The target is the bacterial ribonuclease P protein component.

Target sequence: MAAQARGRRLSTPHFGLTLAPRPVGSPRLGLVVSRRLGKAVRRNRVKRLLREYFRRHRALLPPADIIIVARKGAAALSYGEVQAELNRLLLPRARSGEGEKT

Starting nanobody, numbered sequentially rather than by an antibody scheme: QVQLQESGGGLVQAGGSLRLSCAASGNTSNILFIGWYRQAPGKEREFVAGILDGVTVYADSVKGRFTISRDNAKNTVYLQMNSLKPEDTAVYYCAAFDEGDERWYWGQGTQVTVSS

Here is the predicted structure of the unmutated complex.
Amino acid sequence: MAAQARGRRLSTPHFGLTLAPRPVGSPRLGLVVSRRLGKAVRRNRVKRLLREYFRRHRALLPPADIIIVARKGAAALSYGEVQAELNRLLLPRARSGEGEKT
Amino acid sequence: QVQLQESGGGLVQAGGSLRLSCAASGNTSNILFIGWYRQAPGKEREFVAGILDGVTVYADSVKGRFTISRDNAKNTVYLQMNSLKPEDTAVYYCAAFDEGDERWYWGQGTQVTVSS
Repeated sequence: MAAQARGRRLSTPHFGLTLAPRPVGSPRLGLVVSRRLGKAVRRNRVKRLLREYFRRHRALLPPADIIIVARKGAAALSYGEVQAELNRLLLPRARSGEGEKT
Repeated sequence: QVQLQESGGGLVQAGGSLRLSCAASGNTSNILFIGWYRQAPGKEREFVAGILDGVTVYADSVKGRFTISRDNAKNTVYLQMNSLKPEDTAVYYCAAFDEGDERWYWGQGTQVTVSS
């Protein structure tokens, strides 16, 4: 199924994101990884990291079609770097260790 | 900068109803998402219901039982919780994402306890 044409766009240094709300259903992930990012092995690694991020955080994501476009430099990121960039936009911060929530 | 204040939590019997409120104040003109998360003891926080870019969205576990609504004049979001079950017991948090400064804001949480 194609994502809704209407969606809100957000970006990080290495990813463009389009969020289209889904009133019914679970969040869904779509990926766009251009051949300009490198050979198939590198592109498939980026896809795998993004799918892993999605699986690990599914419970926190609101129902939306989440389209992630990998941008220049994304193939060089570690999982931790992918997580750090996407968390800034997609997730409320996790419970802080001690003290007040801010 | 956005401040969120929840109210309406409490103790309720299974099958009962409860209405939570989240009053938003400060600069609310750039809120892209506002909604509810919950966290039961010993569990990870999870999404419940929200308004994303003007569209109401629900987790599968609460669809049909919970209804989210908004009163724009009061900058307040409501969560009507019907047919409550013991597994709905949790601290409920209001959270908002401001796309202007790209930050998340939280309320302090309100306890909902559903007794069997």

Nothing here was measured in the lab: all structures and effects on binding are computational predictions.

## Step 1: L52I

What does L52I, a swap between isomers in the binder's CDR2, do? It underperforms the starting design in silico. L52 rests against the target's P21, and isoleucine keeps that contact while adding P62. The contacts alone don't explain the decline, though branching closer to the backbone may fit less comfortably here. The starting design remains the baseline, the best design so far.

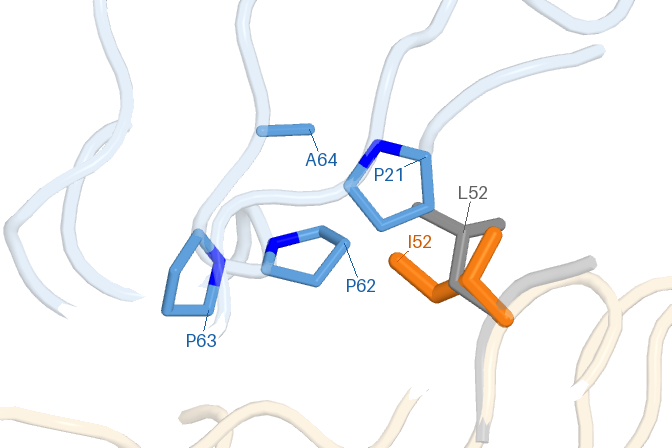
L52I near P21, P62, P63 and A64, with the old side chain gray, the new one orange and the target's residues blue. Throughout, dashed lines are the polar contacts of just the one model drawn; some don't hold up in repeat predictions, and the text doesn't count them.

## Step 2: F97L

How does the binder respond to F97L in CDR3? The modelled interface deteriorates. F97 lies against the target's L10 and L89, whereas leucine only grazes L89. Both side chains are hydrophobic, so the likely difference is reach, with the broad ring spanning a gap that leucine cannot. F97 stays.

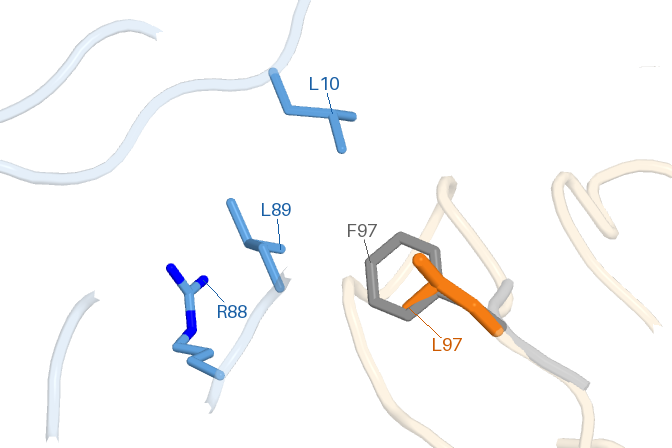
F97L beside target residues L10, R88 and L89.

## Step 3: F33Y and W104F

What comes of pairing F33Y in CDR1 with W104F in CDR3? By the model, this variant is far less likely to bind, and it is dropped. In the baseline, F33 just brushes the target's P62, while W104 lies across its L90, L91 and P92 and hydrogen-bonds to the L91 backbone. The variant cannot be placed reliably on the target, and this step alone can't apportion the blame.

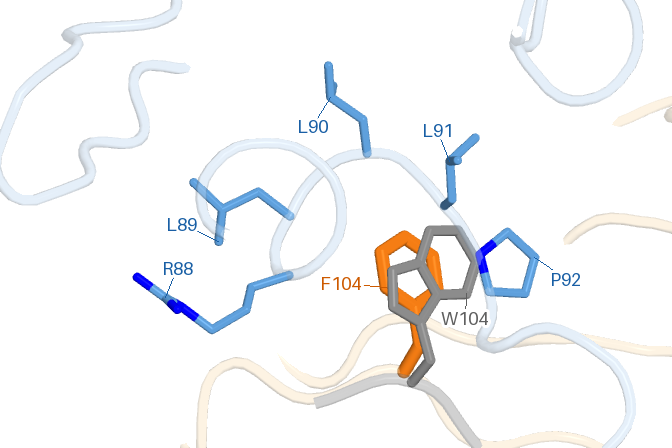
W104F near target residues L90, L91 and P92, with the variant laid onto the earlier design's pose.

## Step 4: W104M

What about W104M, which puts a flexible chain in place of the CDR3 tryptophan? It underperforms by a wide margin in silico, leaving no dependable pose. Methionine is hydrophobic, but it has neither a flat face to cover the target's L90 to P92 nor a side-chain NH to offer the L91 backbone. Those losses plausibly explain the result, and W104 is retained.

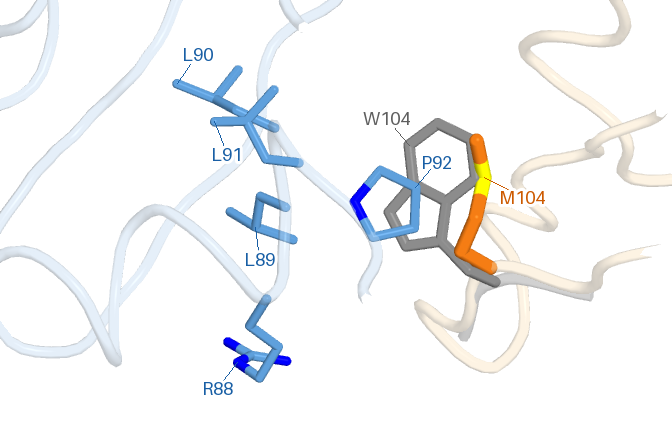
W104M alongside the target stretch from R88 to P92.

## Step 5: L52D

How does a negative charge in CDR2, through L52D, fare? The model makes binding much less likely and finds no convincing arrangement of the pair. The binder's L52 sits on the nonpolar ring of the target's P21. Aspartate is shorter and prefers water, so covering a proline probably costs it hydration with little in return. The baseline holds.

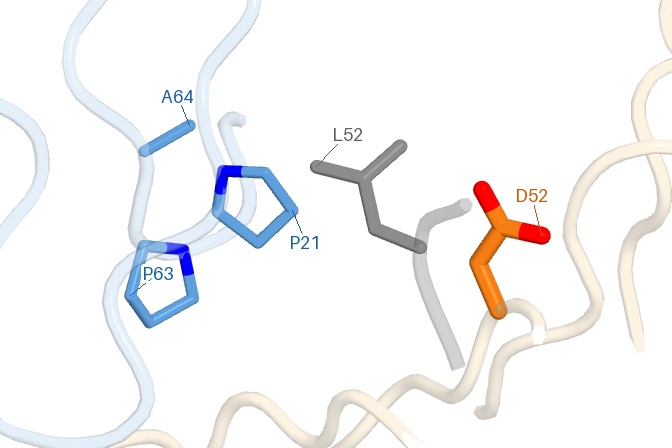
L52D superimposed on the earlier design's pose, near target residues P21, P63 and A64.

## Step 6: L52I, D53V and F97P

What happens when L52I and D53V in CDR2 join F97P in CDR3? The modelled interface deteriorates sharply, to the point where new contacts can't be read. The original residues meet the target at P21, at R8 through a salt bridge, and at L10 and L89, respectively. Valine removes a charge, and proline removes an aromatic ring while constraining the backbone. Any of the mutations could contribute, and none is kept.

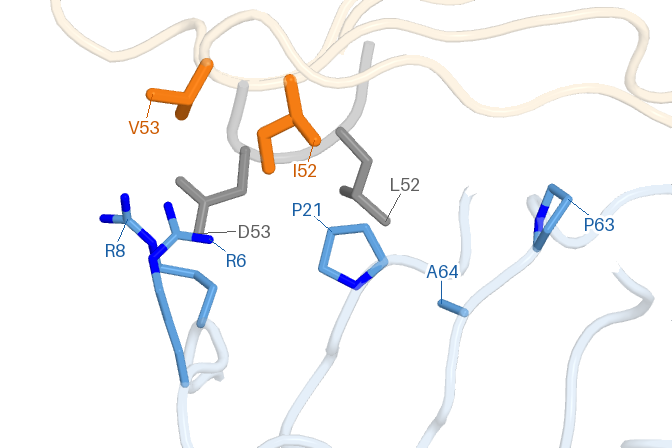
L52I and D53V overlaid on the earlier design's pose, with target residues R6, R8 and P21.

## Step 7: V57F

What does extra bulk in CDR2, from V57F, bring? The variant badly underperforms the baseline in silico and is set aside. The compact V57 nestles against the target's P63, but with phenylalanine there is no trustworthy placement. A reasonable inference is that the ring is too large for the space beside this proline-rich loop.

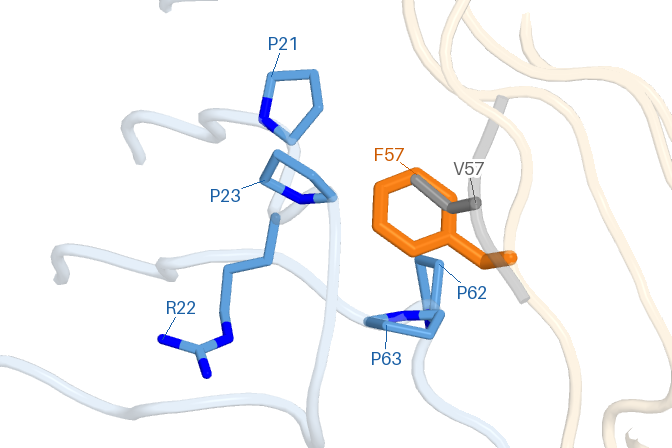
V57F among target residues P21, P23, P62 and P63.

## Step 8: W104F

How does W104F behave on its own? It is less likely to bind, by the model, so tryptophan stays. Phenylalanine still covers the target's L90, L91 and P92, but it is smaller and cannot hydrogen-bond to the L91 backbone. Either difference could matter. The setback is milder than with methionine, suggesting that an aromatic face helps, and milder than in step 3, suggesting that F33Y adds to the damage there.

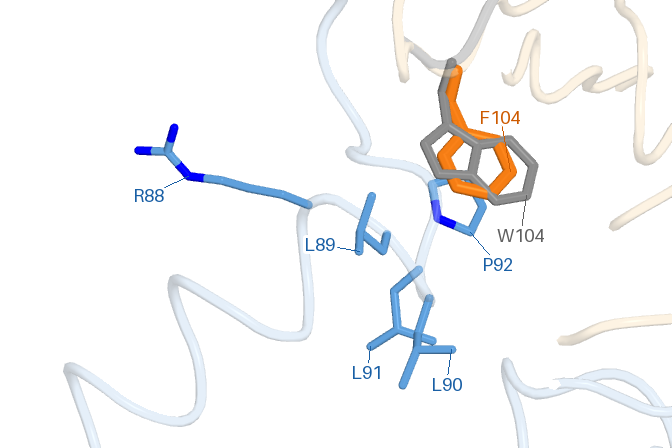
W104F next to target residues L90, L91 and P92.

## Step 9: Y58F and F97L

Where does Y58F in CDR2, combined with F97L, lead? The modelled interface deteriorates, and both mutations are discarded. Y58 only skims the target's P23, G25 and P63, while F58 makes a backbone-to-backbone hydrogen bond with P23. The binder's Y37 also gains a bond to the target's L60 backbone.

Against that, L97 hardly reaches the target's L10 and L89, and the binder's R45 and W104 lose contact with target L60 and L90, respectively. Since F97L also underperforms alone, lost packing seems to outweigh the new bonds.

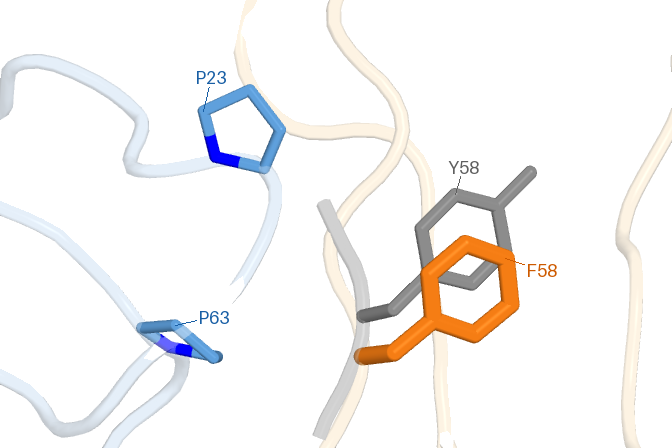
Y58F with target residues P23 and P63.

## Step 10: L32D

What is the effect of L32D in CDR1? Predicted binding becomes far less likely, with no reliable pose. L32 leans on the target's R8 and L10. An acid beside arginine might seem attractive, but the binder's D53 and E99 already pair with R8, and aspartate offers L10 little nonpolar surface. That surface is probably what this position needs, and leucine remains.

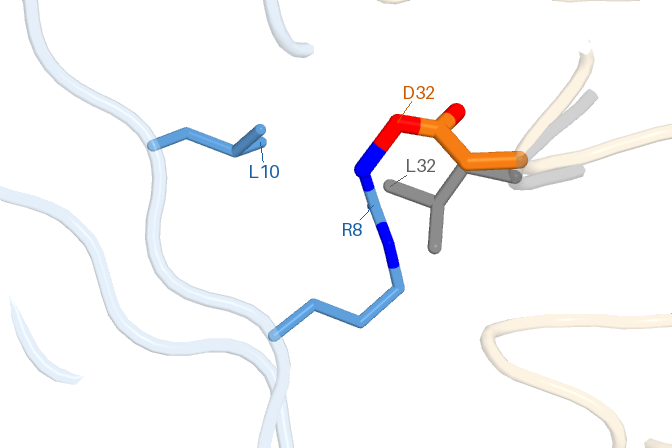
L32D beside target residues R8 and L10.

## Step 11: F33Q

And F33Q, which trades a CDR1 ring for a neutral polar side chain? It outperforms the starting design in silico and becomes the new baseline. Both residues make only glancing contact with the target's P62, so the contacts don't explain the gain. Perhaps glutamine suits a spot where a large ring finds little of the target to cover.

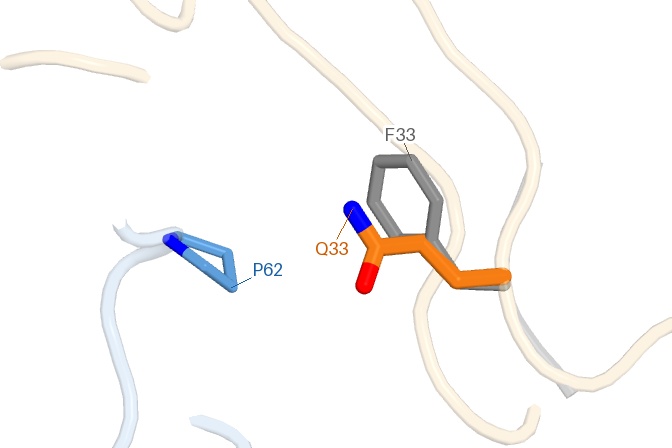
F33Q near the target's P62.

## Step 12: L52F, D53V and R103E

How do L52F and D53V in CDR2 work alongside R103E in CDR3? The modelled interface deteriorates severely. F52 adds the target's P62 to its P21 contact, and E103 forms a salt bridge with the target's R95, where R103 had no steady partner. However, V53 touches the target's R8 without the former salt bridge, and the binder's W104 loses its hydrogen bond to L91. The causes can't be separated, and the baseline is unchanged.

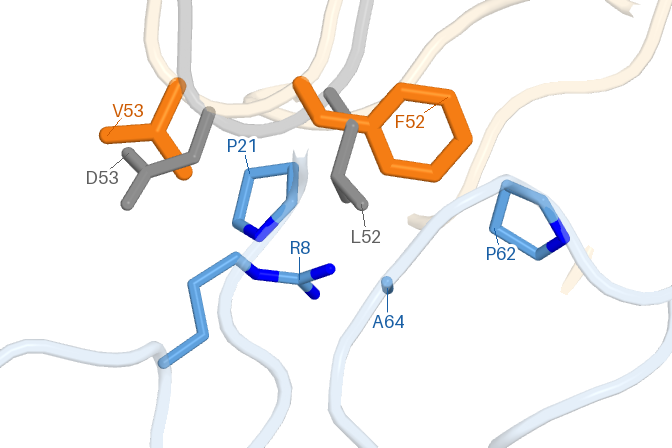
L52F and D53V with target residues R8, P21, P62 and A64.

## Step 13: Q33F and G100R

What if Q33F restores the CDR1 ring while G100R adds a charge to CDR3? The pair underperforms in silico and is not adopted. Position 33 still only brushes the target's P62, and neither residue at 100 makes lasting contact with the target. Undoing step 11 could account for the decline, but the arginine's own effect is unknown.

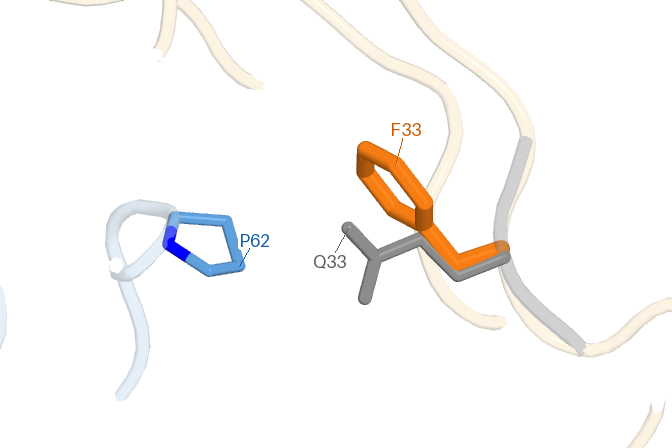
Q33F beside the target's P62.

## Step 14: V57A and Y58D

What follows from shrinking neighbouring CDR2 residues with V57A and Y58D? The design is much less likely to bind, by the model, and its position on the target becomes uncertain. In the current baseline, V57 contacts the target's P23 and P63, and Y58 shares a backbone hydrogen bond with P23. Reduced packing, a charge near those prolines, or both may be responsible. Neither mutation goes forward.

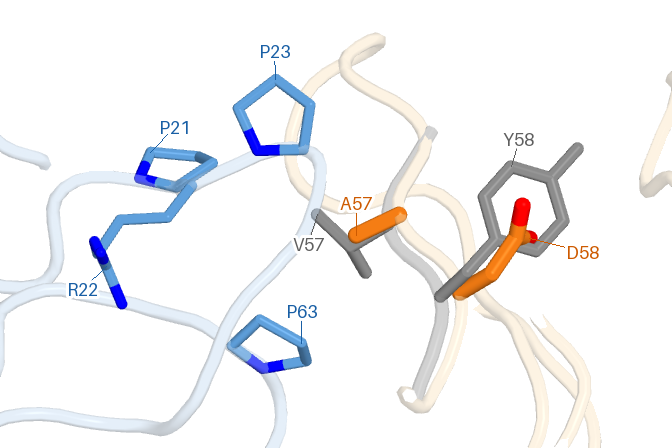
V57A and Y58D laid onto the earlier design's pose, near target residues P21, R22, P23 and P63.

## Step 15: L52Y

How does an aromatic residue at 52 do alone, as L52Y? It heavily underperforms the baseline in silico. Tyrosine touches the target's P62 as well as P21, but the binder's L32 loses target L10, and its Y37 loses target L60. The larger ring may nudge the whole nanobody out of position. L52 stays.

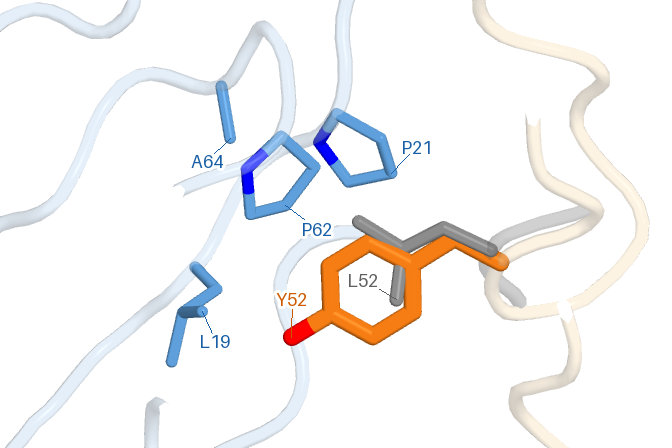
L52Y among target residues L19, P21, P62 and A64.

## Step 16: V57S and Y58A

What about another small pair in CDR2, V57S and Y58A? The modelled interface improves, and both join Q33 in the baseline. S57 keeps valine's contacts with the target's P23 and P63, while A58 loses the backbone hydrogen bond and only lightly meets those prolines. Elsewhere, the binder's F47 gains target L61, and its L32 loses target L10.

Removing tyrosine's bulk without adding a charge may let the binder settle differently, which would fit the contrast with step 14. Neither mutation is tested alone, however.

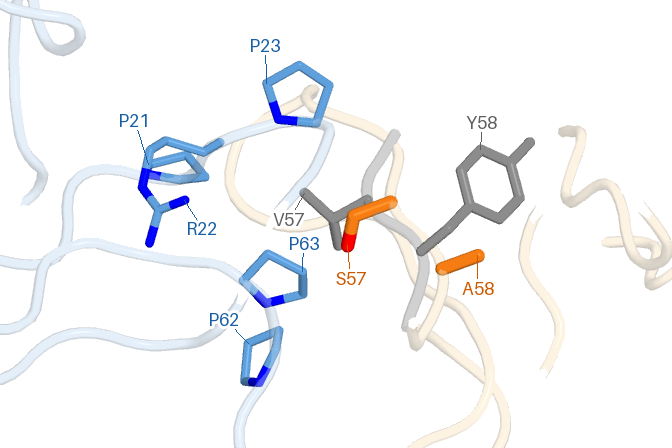
V57S and Y58A near target residues P21, P23, P62 and P63.

## Step 17: D53I, T56P and S57V

What does reworking CDR2 with D53I, T56P and S57V produce? This design is more likely to bind, by the model, and takes over as the baseline. I53 gives up the salt bridge to the target's R8 and instead lies against both R8 and P21. P56 grazes the target's P23, where threonine grazed R22 too, and the restored V57 keeps P63 but not P23. The binder's W104 also loses its hydrogen bond to L91.

Nonpolar contact at 53 and a stiffer backbone at 56 could outweigh those losses, but the credit belongs to the group.

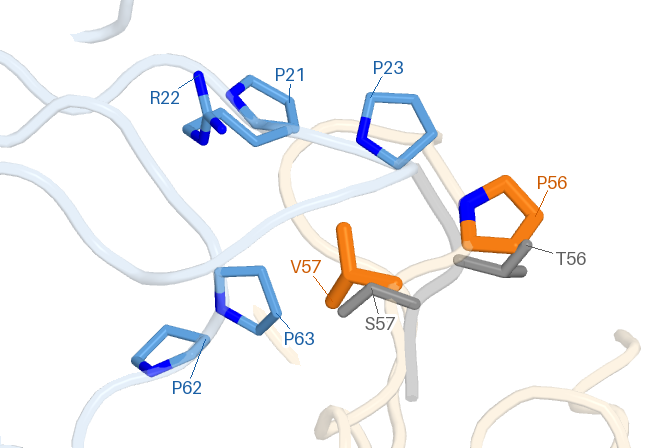
S57V and T56P with target residues P21, R22, P23, P62 and P63.

## Step 18: E102T

What does E102T in CDR3 change? It performs about level with the baseline in silico, so E102 stays. Glutamate rests on the target's L89, while the shorter threonine only skims R88 and L89. Meanwhile, the binder's W106 gains a hydrogen bond to the target's R93 backbone. These changes may cancel, or neither may matter much.

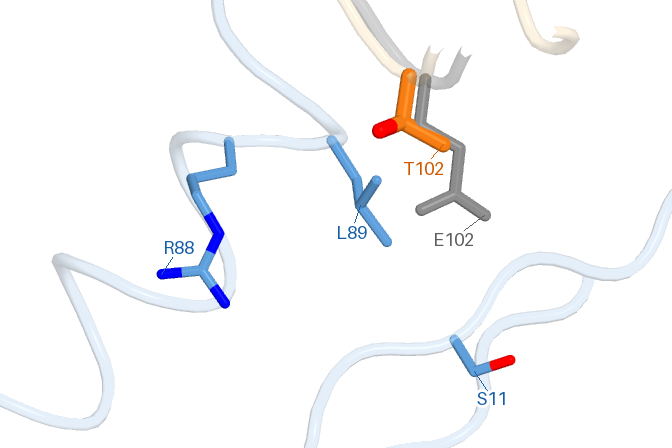
E102T near target residues S11, R88 and L89.

## What this target asks of a binder

The best design overall comes from step 17 and far outperforms the start in silico, with a confidently modelled interface. It carries F33Q, D53I, T56P and Y58A, with position 57 back at valine.

Final sequence: QVQLQESGGGLVQAGGSLRLSCAASGNTSNILQIGWYRQAPGKEREFVAGILIGVPVAADSVKGRFTISRDNAKNTVYLQMNSLKPEDTAVYYCAAFDEGDERWYWGQGTQVTVSS

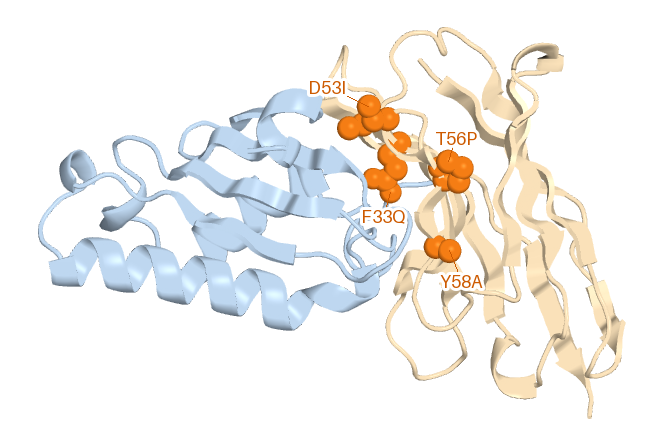
The whole final complex, with the target pale blue, the binder pale orange and the side chains that differ from the start as orange spheres.

The predictions favor well-fitted nonpolar side chains against this target's prolines and leucines. In CDR3, that means large aromatics: F97 across the target's L10 and L89, and W104 along its L90 to P92. The best design lacks the W104 hydrogen bond, so the ring's breadth may matter more. Framework residues Y37, R45, F47 and W106 also cover the target around L60 to P63 and P92, although no step tests them.

Near the target's R8, the favored binder has a hydrophobic L32 and I53, with E99 supplying a salt bridge. Against the target's P21 and P63, it has the modestly sized L52 and V57. Where contact is light, the predictions favor glutamine at 33 and, within the combinations tried, proline at 56 and alanine at 58.

They disfavor aspartate at 32 or 52, aromatic bulk at 52 or 57, and smaller replacements at 97 or 104. An added contact is no guarantee either: every variant at 52 that reaches the target's P62 still underperforms in silico.